User: The target is ribonuclease HII from Fibrobacterota, or possibly one domain of it: MAALKKDNKSGVSLYTHDLALAKQYGAGIIGVDEAGRGPLAGPVVAAAVLLDLDKKIEGVNDSKKLSAQKRELLYDKITSEALAWGVGSASPKEIDKINILQATLLAMHRAIEKLKEPWKIALIDGNKTMPFIPSSRQLAIVDGDALSASIAAASIIAKVTRDRIMEEYHQKYPVYDFQSNKGYATEFHRSSIVEHGLCEIHRKSFCEVLVCQTRLPL

The starting design is a 90-residue minibinder: ELEELYDDGVLDAMISDDGSEYTLEVDDIFYRVLAEEDIDEARREFEEIIKYLSSKGLISEQVKFMLEDMFDLAVELVMDRKEEEERRRR

Computed backbone of the complex, before any changes:
């Protein structure tokens, strides 16, 4: 259950949210979020971040409200100043096999396993908790990346990490322009699928949705 | 600009016939975002429409995530464009 609803006008209100929870549950609050549930290609990526709540990082905000350039700058600050952070992913094959919701949970599990510091409570973006964490050690927060500094930091780490992965795949599969579209269903990406077919990182289950719904010749 | 996100008929394919009245509203939301018109209000309206369509089964979970990510891509395109314009002006 979310501790407070606040107007998201500054990063100070996001830190206030987490400081209040730290008073309630103790230090060791991590934020958890994912990126890339909707693309046609590439992994879903999750991040877990343990911030130092006494050392505010200016400008931490929902990754969706930041430009790519600001996200990269904040990524550098978060990874240098956080007490701990970790990333995990689930592959397109895993997404096709267990569906996107379960794959997202798997990516989050992997991200939390990468943390090198102990933690007490996980703040999870969304309305669902993770089955691998006791209910006493986690809190699902609807719109958490707009309310919690820790979740907002995780959203930035997940987004930048996933974007970099897609830029790497662009080098291997340049015809789809992954460096620009990051695997999302842009007009160019869809046209490239029609012309060249699918590559190994396409999510076949998602691409089938487009064929059934958009009448694309795949 | 809108073609950078999707081509003609994509929304009609993603949203079931029973929810097709929302296709124009979603198109208008994307247009307003790309025109840099009150993105915060556009996000609120978008989220309400997606929540409604999802709750009625008029879009699948996969389509819901596709649409949500398309909205975020539109916002990213606008923010990148604004920063490039600021850089050129100094």
């Amino acid at each position: 259950m979310a501790a407070l609803k606040k107007d998201n006008k500054s990063g100070v209100s996001l830190y206030t949210h987490d400081l209040a929870l730290a008073k309630q549950y103790g230090a060791g609050i991590i934020g958890v979020d994912e990126a890339g549930r909707g693309p046609l290609a590439g992994p879903v990526v999750a991040a877990a971040v343990l911030l130092d709540l006494d050392k505010k990082i200016e400008g931490v905000n929902d990754s969706k409200k930041l430009s790519a350039q600001k996200r990269e700058l904040l990524y550098d600050k978060i990874t240098s100043e956080a007490l701990a952070w970790g990333v995990g992913s689930a592959s397109p094959k895993e997404i096709d096999k267990i569906n996107i919701l379960q794959a997202t949970l798997l990516a989050m599990h992997r991200a939390i396993e990468k943390l090198k510091e102990p933690w007490k409570i996980a703040l999870i973006d969304g309305n669902k908790t993770m089955p691998f964490i006791p209910s006493s050690r986690q809190l699902a927060i609807v719109d958490g990346d707009a309310l919690s500094a820790s979740i907002a930091a995780a959203s930035i780490i997940a987004k930048v990490t996933r974007d970099r992965i897609m830029e790497e795949y662009h080098q291997k599969y340049p015809v789809y322009d992954f460096q620009s579209n990051k695997g999302y269903a842009t007009e160019f990406h869809r046209s490239s699928i029609v012309e060249h077919g699918l590559c190994e990182i396409h999510r076949k289950s998602f691409c089938e949705v487009l064929v059934c719904q958009t009448r694309l010749p795949l | 600009e809108l073609e950078e996100l999707y081509d003609d008929g994509v929304l009609d394919a993603m949203i079931s016939d029973d929810g097709s009245e929302y296709t124009l509203e979603v198109d208008d939301i994307f247009y307003r975002v790309l025109a840099e018109e009150d993105i915060d209000e556009a996000r609120r309206e978008f989220e309400e429409i997606i929540k409604y369509l999802s709750s009625k089964g008029l879009i699948s979970e996969q389509v819901k995530f596709m649409l949500e990510d398309m909205f975020d891509l539109a916002v990213e395109l606008v923010m990148d464009r604004k920063e490039e314009e600021e850089r050129r002006r100094r």

Where does it sit?

Advisor: Every structure and outcome here is a computed prediction, not a measurement. The binder's fifth helix supplies most of the interface. Its F65 lies against target R37, I100 and L101, its D69 hydrogen-bonds to the backbone of target G38, and its E76 forms salt bridges with target R71 and K159. Helices 1 and 2 reach target E187, R190 and the stretch around L210.

User: Before I order D7Y with M79Q, does the pair hurt binding?

Advisor: Yes, predicted binding suffers, so the starting design remains the current lead. In helix 1, Y7 rests against target R190 without the aspartate's salt bridge. In helix 5, Q79 only grazes target L66 and S67, where methionine packed along K65 to S67. Either substitution could be responsible.

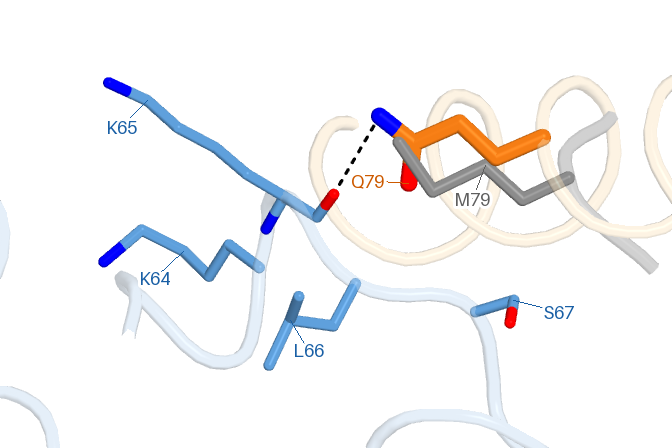
M79Q beside target K64 to S67, with the old side chain gray, the new one orange and target residues blue. In every panel, a dashed line is a polar contact in that particular model; some don't hold up in repeat predictions, and the text doesn't count them.

User: Predict the effect of E61S and E76Q on complex formation.

Advisor: It is predicted to be strongly disfavoured, and the variant cannot be placed reliably. Binder E61 lay against target L101, while E76 paired with target R71 and K159. Removing the charge facing that basic patch is a plausible cause, though it is not isolated.

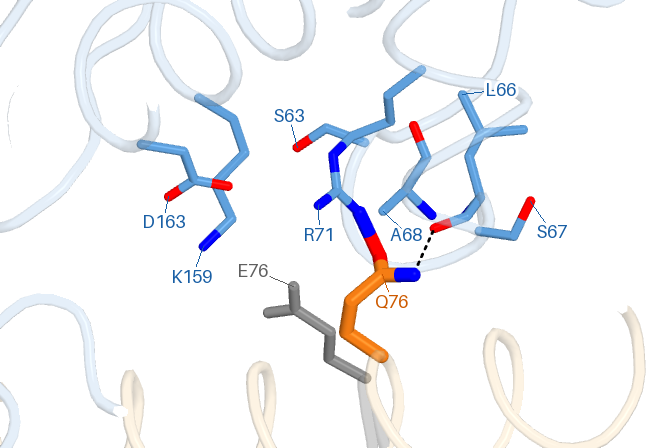
E76Q with target R71, K159 and D163.

User: Are A13H and Q62L likely to harm binding?

Advisor: No, they are predicted to be neutral, and neither is kept. Binder H13 gives up alanine's contact with target Q213 and brushes V209 and L210. Binder L62 retains glutamine's contact with target F206 and adds V209.

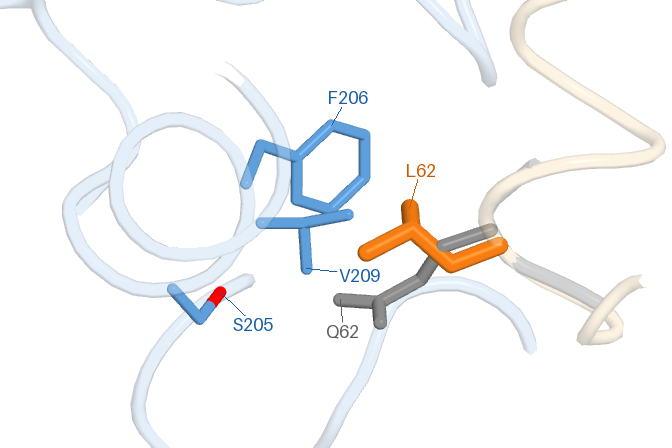
Q62L with target S205, F206 and V209.

User: True or false: L73I with E83R would boost affinity.

Advisor: False; predicted affinity goes down. Binder I73 still meets target Y184, but R83 loses glutamate's hydrogen bond to target S67. The binder shifts, and its E76 parts from target K159. Arginine may be a poor match for this lysine-rich stretch of the target.

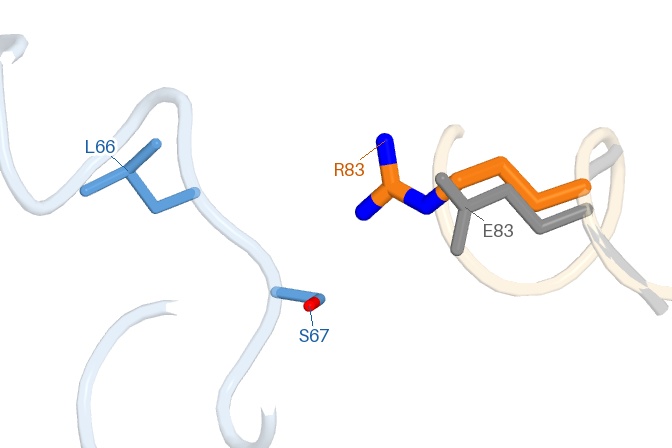
E83R with target L66 and S67, the old binder laid onto the new pose.

User: Would L5Q with E83D hurt binding?

Advisor: No, the pair is predicted to help, and this variant becomes the current lead. Binder Q5 drops leucine's faint contact with target A185 to E187. Binder D83 keeps the hydrogen bond to target S67 and adds a salt bridge with K70. The shorter acid may fit better here, although the gain belongs to the pair.

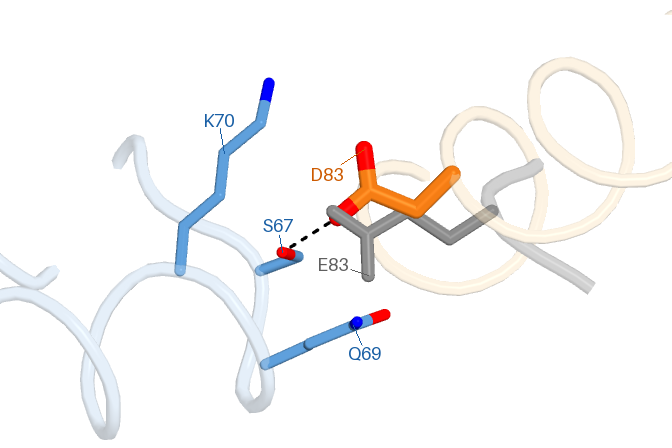
E83D with target S67, Q69 and K70.

User: What do F65E and M70E do to complex formation?

Advisor: It is predicted to be heavily disfavoured, with no dependable placement. Binder F65 covered target R37, I100 and L101, while M70 skimmed target A185. Acids probably substitute poorly for these nonpolar side chains, since burying a charge is costly.

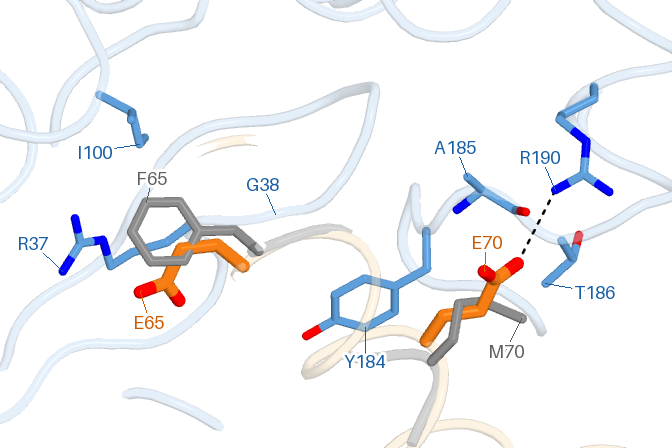
F65E and M70E with target R37, I100, Y184 and A185.

User: Is F65H with D69V likely to be harmful?

Advisor: Yes, predicted binding is far worse, and the binder's position becomes uncertain. Histidine is more polar than the phenylalanine beside target I100, and valine cannot reproduce aspartate's hydrogen bond to the backbone of target G38. Both losses may matter.

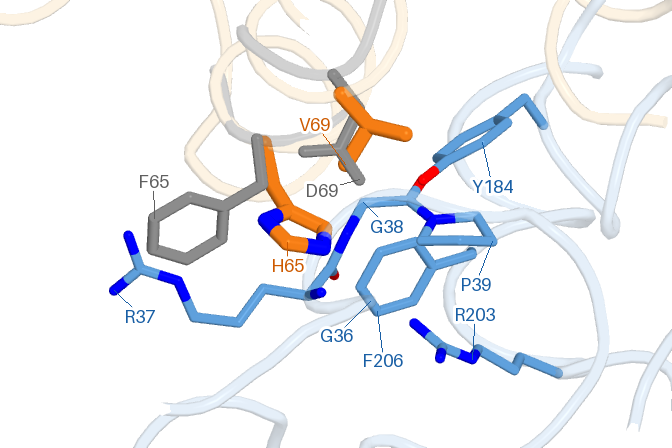
D69V and F65H with target R37, G38 and Y184, the variant laid onto the earlier pose.

User: True or false: V10L with L73F would raise affinity.

Advisor: True, predicted affinity rises, and both join the current lead. In helix 2, L10 rests on target R190 as valine did. Binder F73 settles against target Y184 and T186, where leucine in the preceding lead only grazed T186. The larger ring plausibly fills that space better, though L10 may contribute.

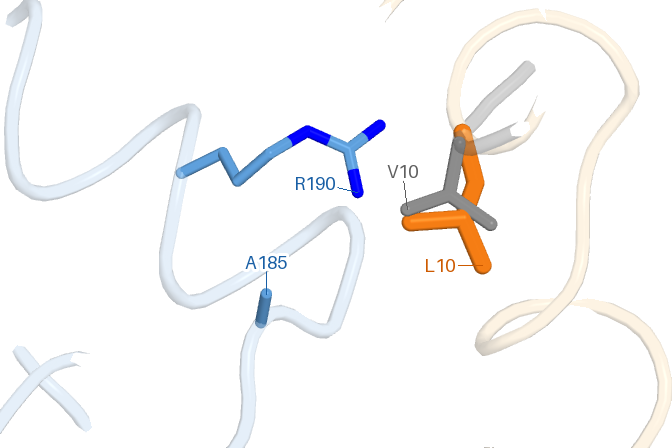
V10L with target A185 and R190.

User: Before I order F65V with F73M, does binding suffer?

Advisor: Yes, it is predicted to suffer greatly. Binder V65 keeps target R37 but exchanges I100 and L101 for G38 and F206. Binder M73 keeps target Y184 but loses T186. The aromatic rings seem to cover surface that these replacements cannot.

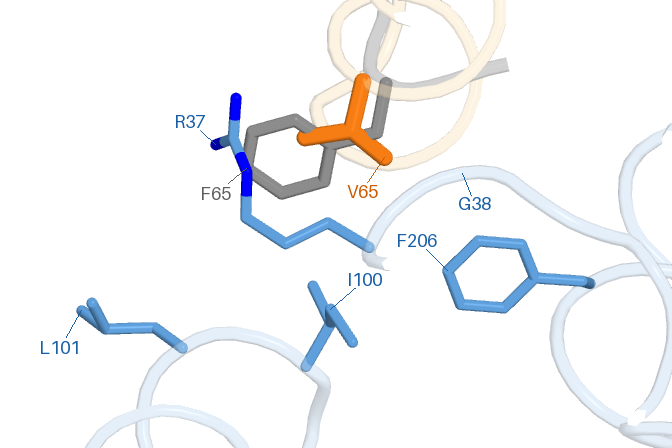
F65V with target R37, G38, I100, L101 and F206.

User: Predict the outcome of D7T with M14L.

Advisor: Complex formation is predicted to be favoured, and both enter the current lead. Binder T7 gives up the salt bridge with target R190 but also removes an acid from beside target E187. Binder L14 sits against target L210, which methionine only brushed in the preceding lead, and binder D8 gains a backbone hydrogen bond to target R190. Less repulsion, closer packing or both could explain it.

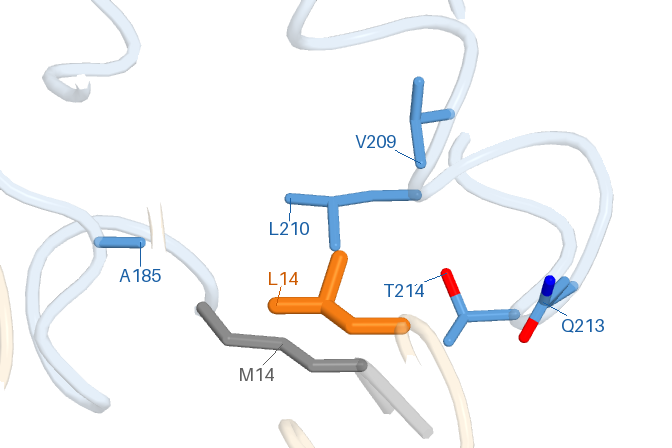
M14L with target A185, L210 and Q213.

User: Are D8L and L24E likely to be harmful?

Advisor: No, binding is expected to stay level, so the current lead stands. In a binder loop, L8 adds contact with target E187 and preserves the bond to R190, which uses the binder's backbone. Position 24, in helix 3, has no lasting target contact either way.

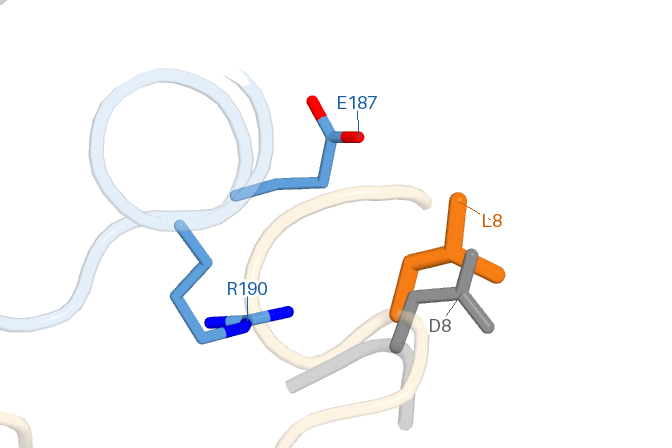
D8L with target E187 and R190.

User: True or false: Q62M with L67I would boost affinity.

Advisor: False; predicted affinity stays level, and neither is kept. Binder M62 lies along target S205, F206 and V209 but loses glutamine's hydrogen bond to the S205 backbone, perhaps an even trade. Binder position 67 makes no consistent target contact before or after.

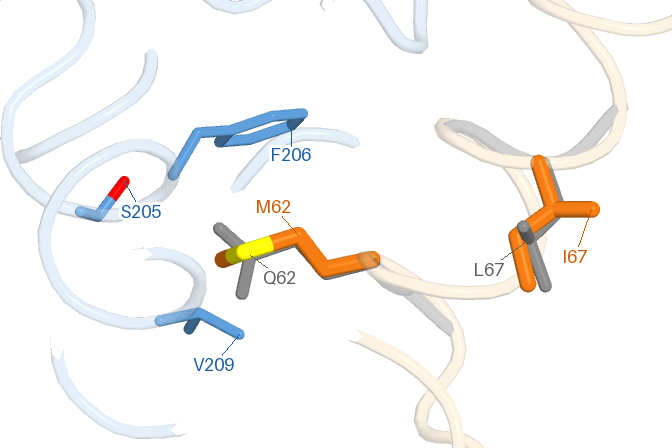
Q62M and L67I with target S205, F206 and V209.

User: Would E68I with D72S hurt binding?

Advisor: No, the prediction is essentially neutral, and the current lead stays. Binder I68 loses a marginal contact with target R37, while S72 meets target K64 as aspartate did. Neither acid appears essential.

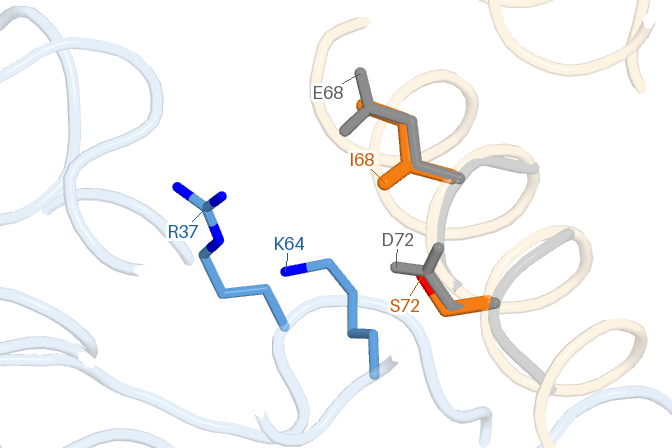
D72S and E68I with target R37 and K64.

User: How do L14F and E61V affect complex formation?

Advisor: They are predicted to leave it about unchanged, and are not carried forward. Binder F14 adds target A185 to its L210 contact, and V61 sits closer to target L101. However, hydrogen bonds to target R190 and S205 disappear elsewhere, possibly offsetting the extra packing.

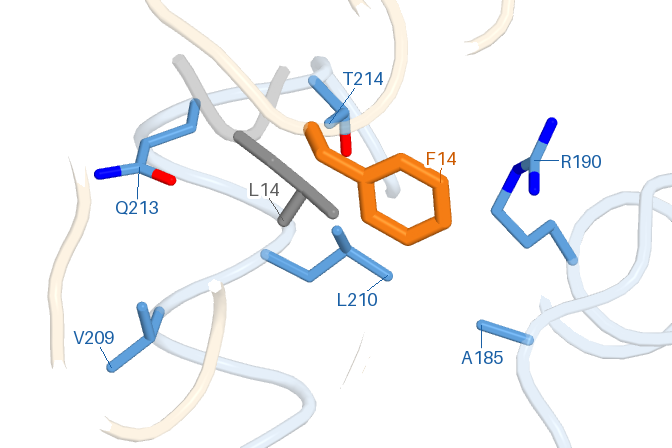
L14F with target A185, R190 and L210.

User: Is D72W with M79Q likely to harm binding?

Advisor: No, it is predicted to be neutral, leaving the current lead in place. Binder W72 still meets target K64, and Q79 rests on target S67, where methionine now only skimmed K65 to S67. This hints that D7Y drove the earlier loss with M79Q, though the surrounding sequence differs.

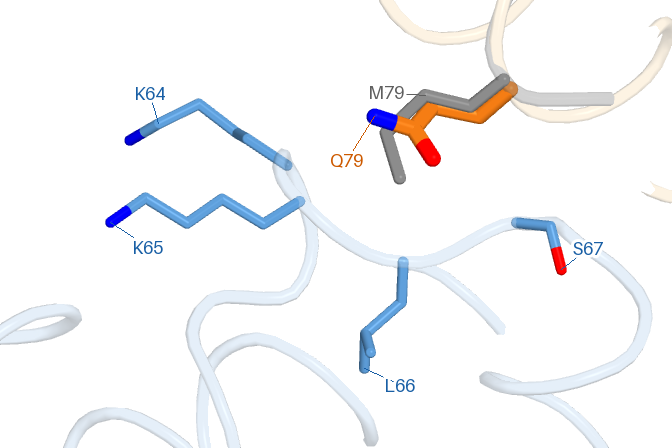
M79Q with target K64, K65, L66 and S67.

User: True or false: F65E with R87I would raise affinity.

Advisor: False; predicted affinity falls. Binder E65 gains a salt bridge with target R37 but loses I100, and binder I87 gives up arginine's hydrogen bond to target Q69. The new charge pair apparently cannot cover those losses.

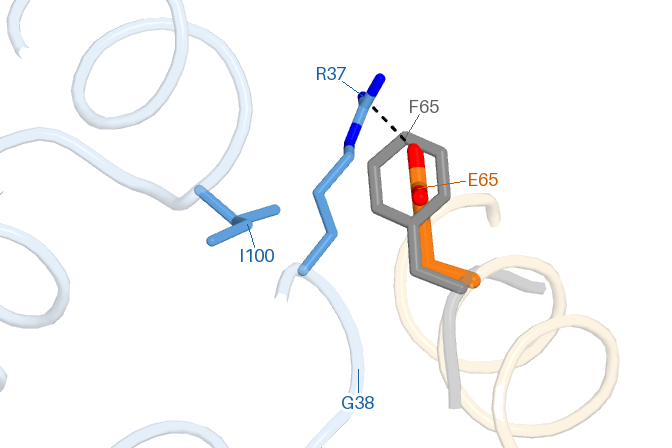
F65E with target R37, G38 and I100.

User: Before I order D8R with E61Y, does the pair hurt binding?

Advisor: No, predicted binding is about the same, and neither is kept. Binder R8 retains the backbone bond to target R190 despite the reversed charge. Binder Y61 leans on target L101, which glutamate only grazed, while binder Q62 loses its bond to target S205.

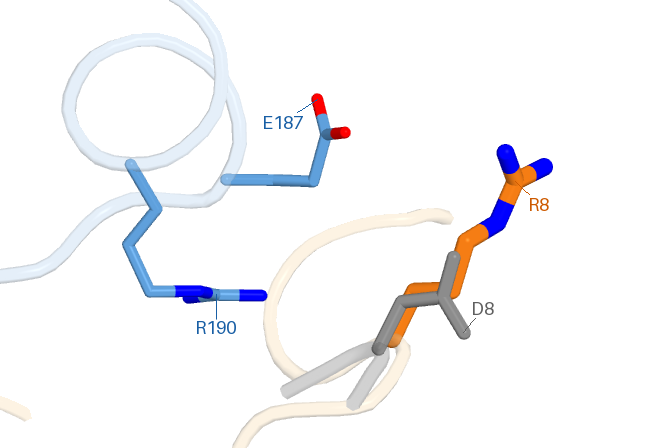
D8R with target E187 and R190.

User: Which design comes out best overall?

Advisor: The current lead, carrying L5Q, D7T, V10L, M14L, L73F and E83D. Its predicted binding is far better than the starting design's, and its interface is modelled with confidence.

Its sequence is: ELEEQYTDGLLDALISDDGSEYTLEVDDIFYRVLAEEDIDEARREFEEIIKYLSSKGLISEQVKFMLEDMFDFAVELVMDRKDEEERRRR

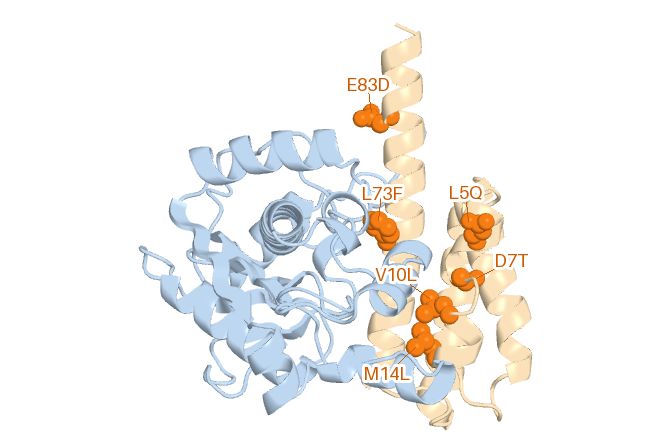
The whole final complex, with the target pale blue, the binder pale orange and side chains that differ from the start as orange spheres.

User: What does this target want from a binder?

Advisor: Substitutions came in pairs, so individual roles are inferred. Along binder helix 5, the predictions favor phenylalanine at 65, against target R37 and I100, and at 73, against target N181, Y184 and T186. They favor acids at binder 69 for the target G38 backbone, at 76 for target R71 and K159, and at 83, preferably aspartate, for target S67. In the early helices, they favor leucines at 10 and 14, against target R190 and L210, and a small neutral residue at 7.

Binder positions 8, 62, 68 and 72 appear tolerant, and extra contacts there bring no evident gain. Above all, the predictions argue against replacing binder F65, since every variant lacking it fares worse. They also caution against removing the acids at 69 and 76 or putting a positive charge at 83.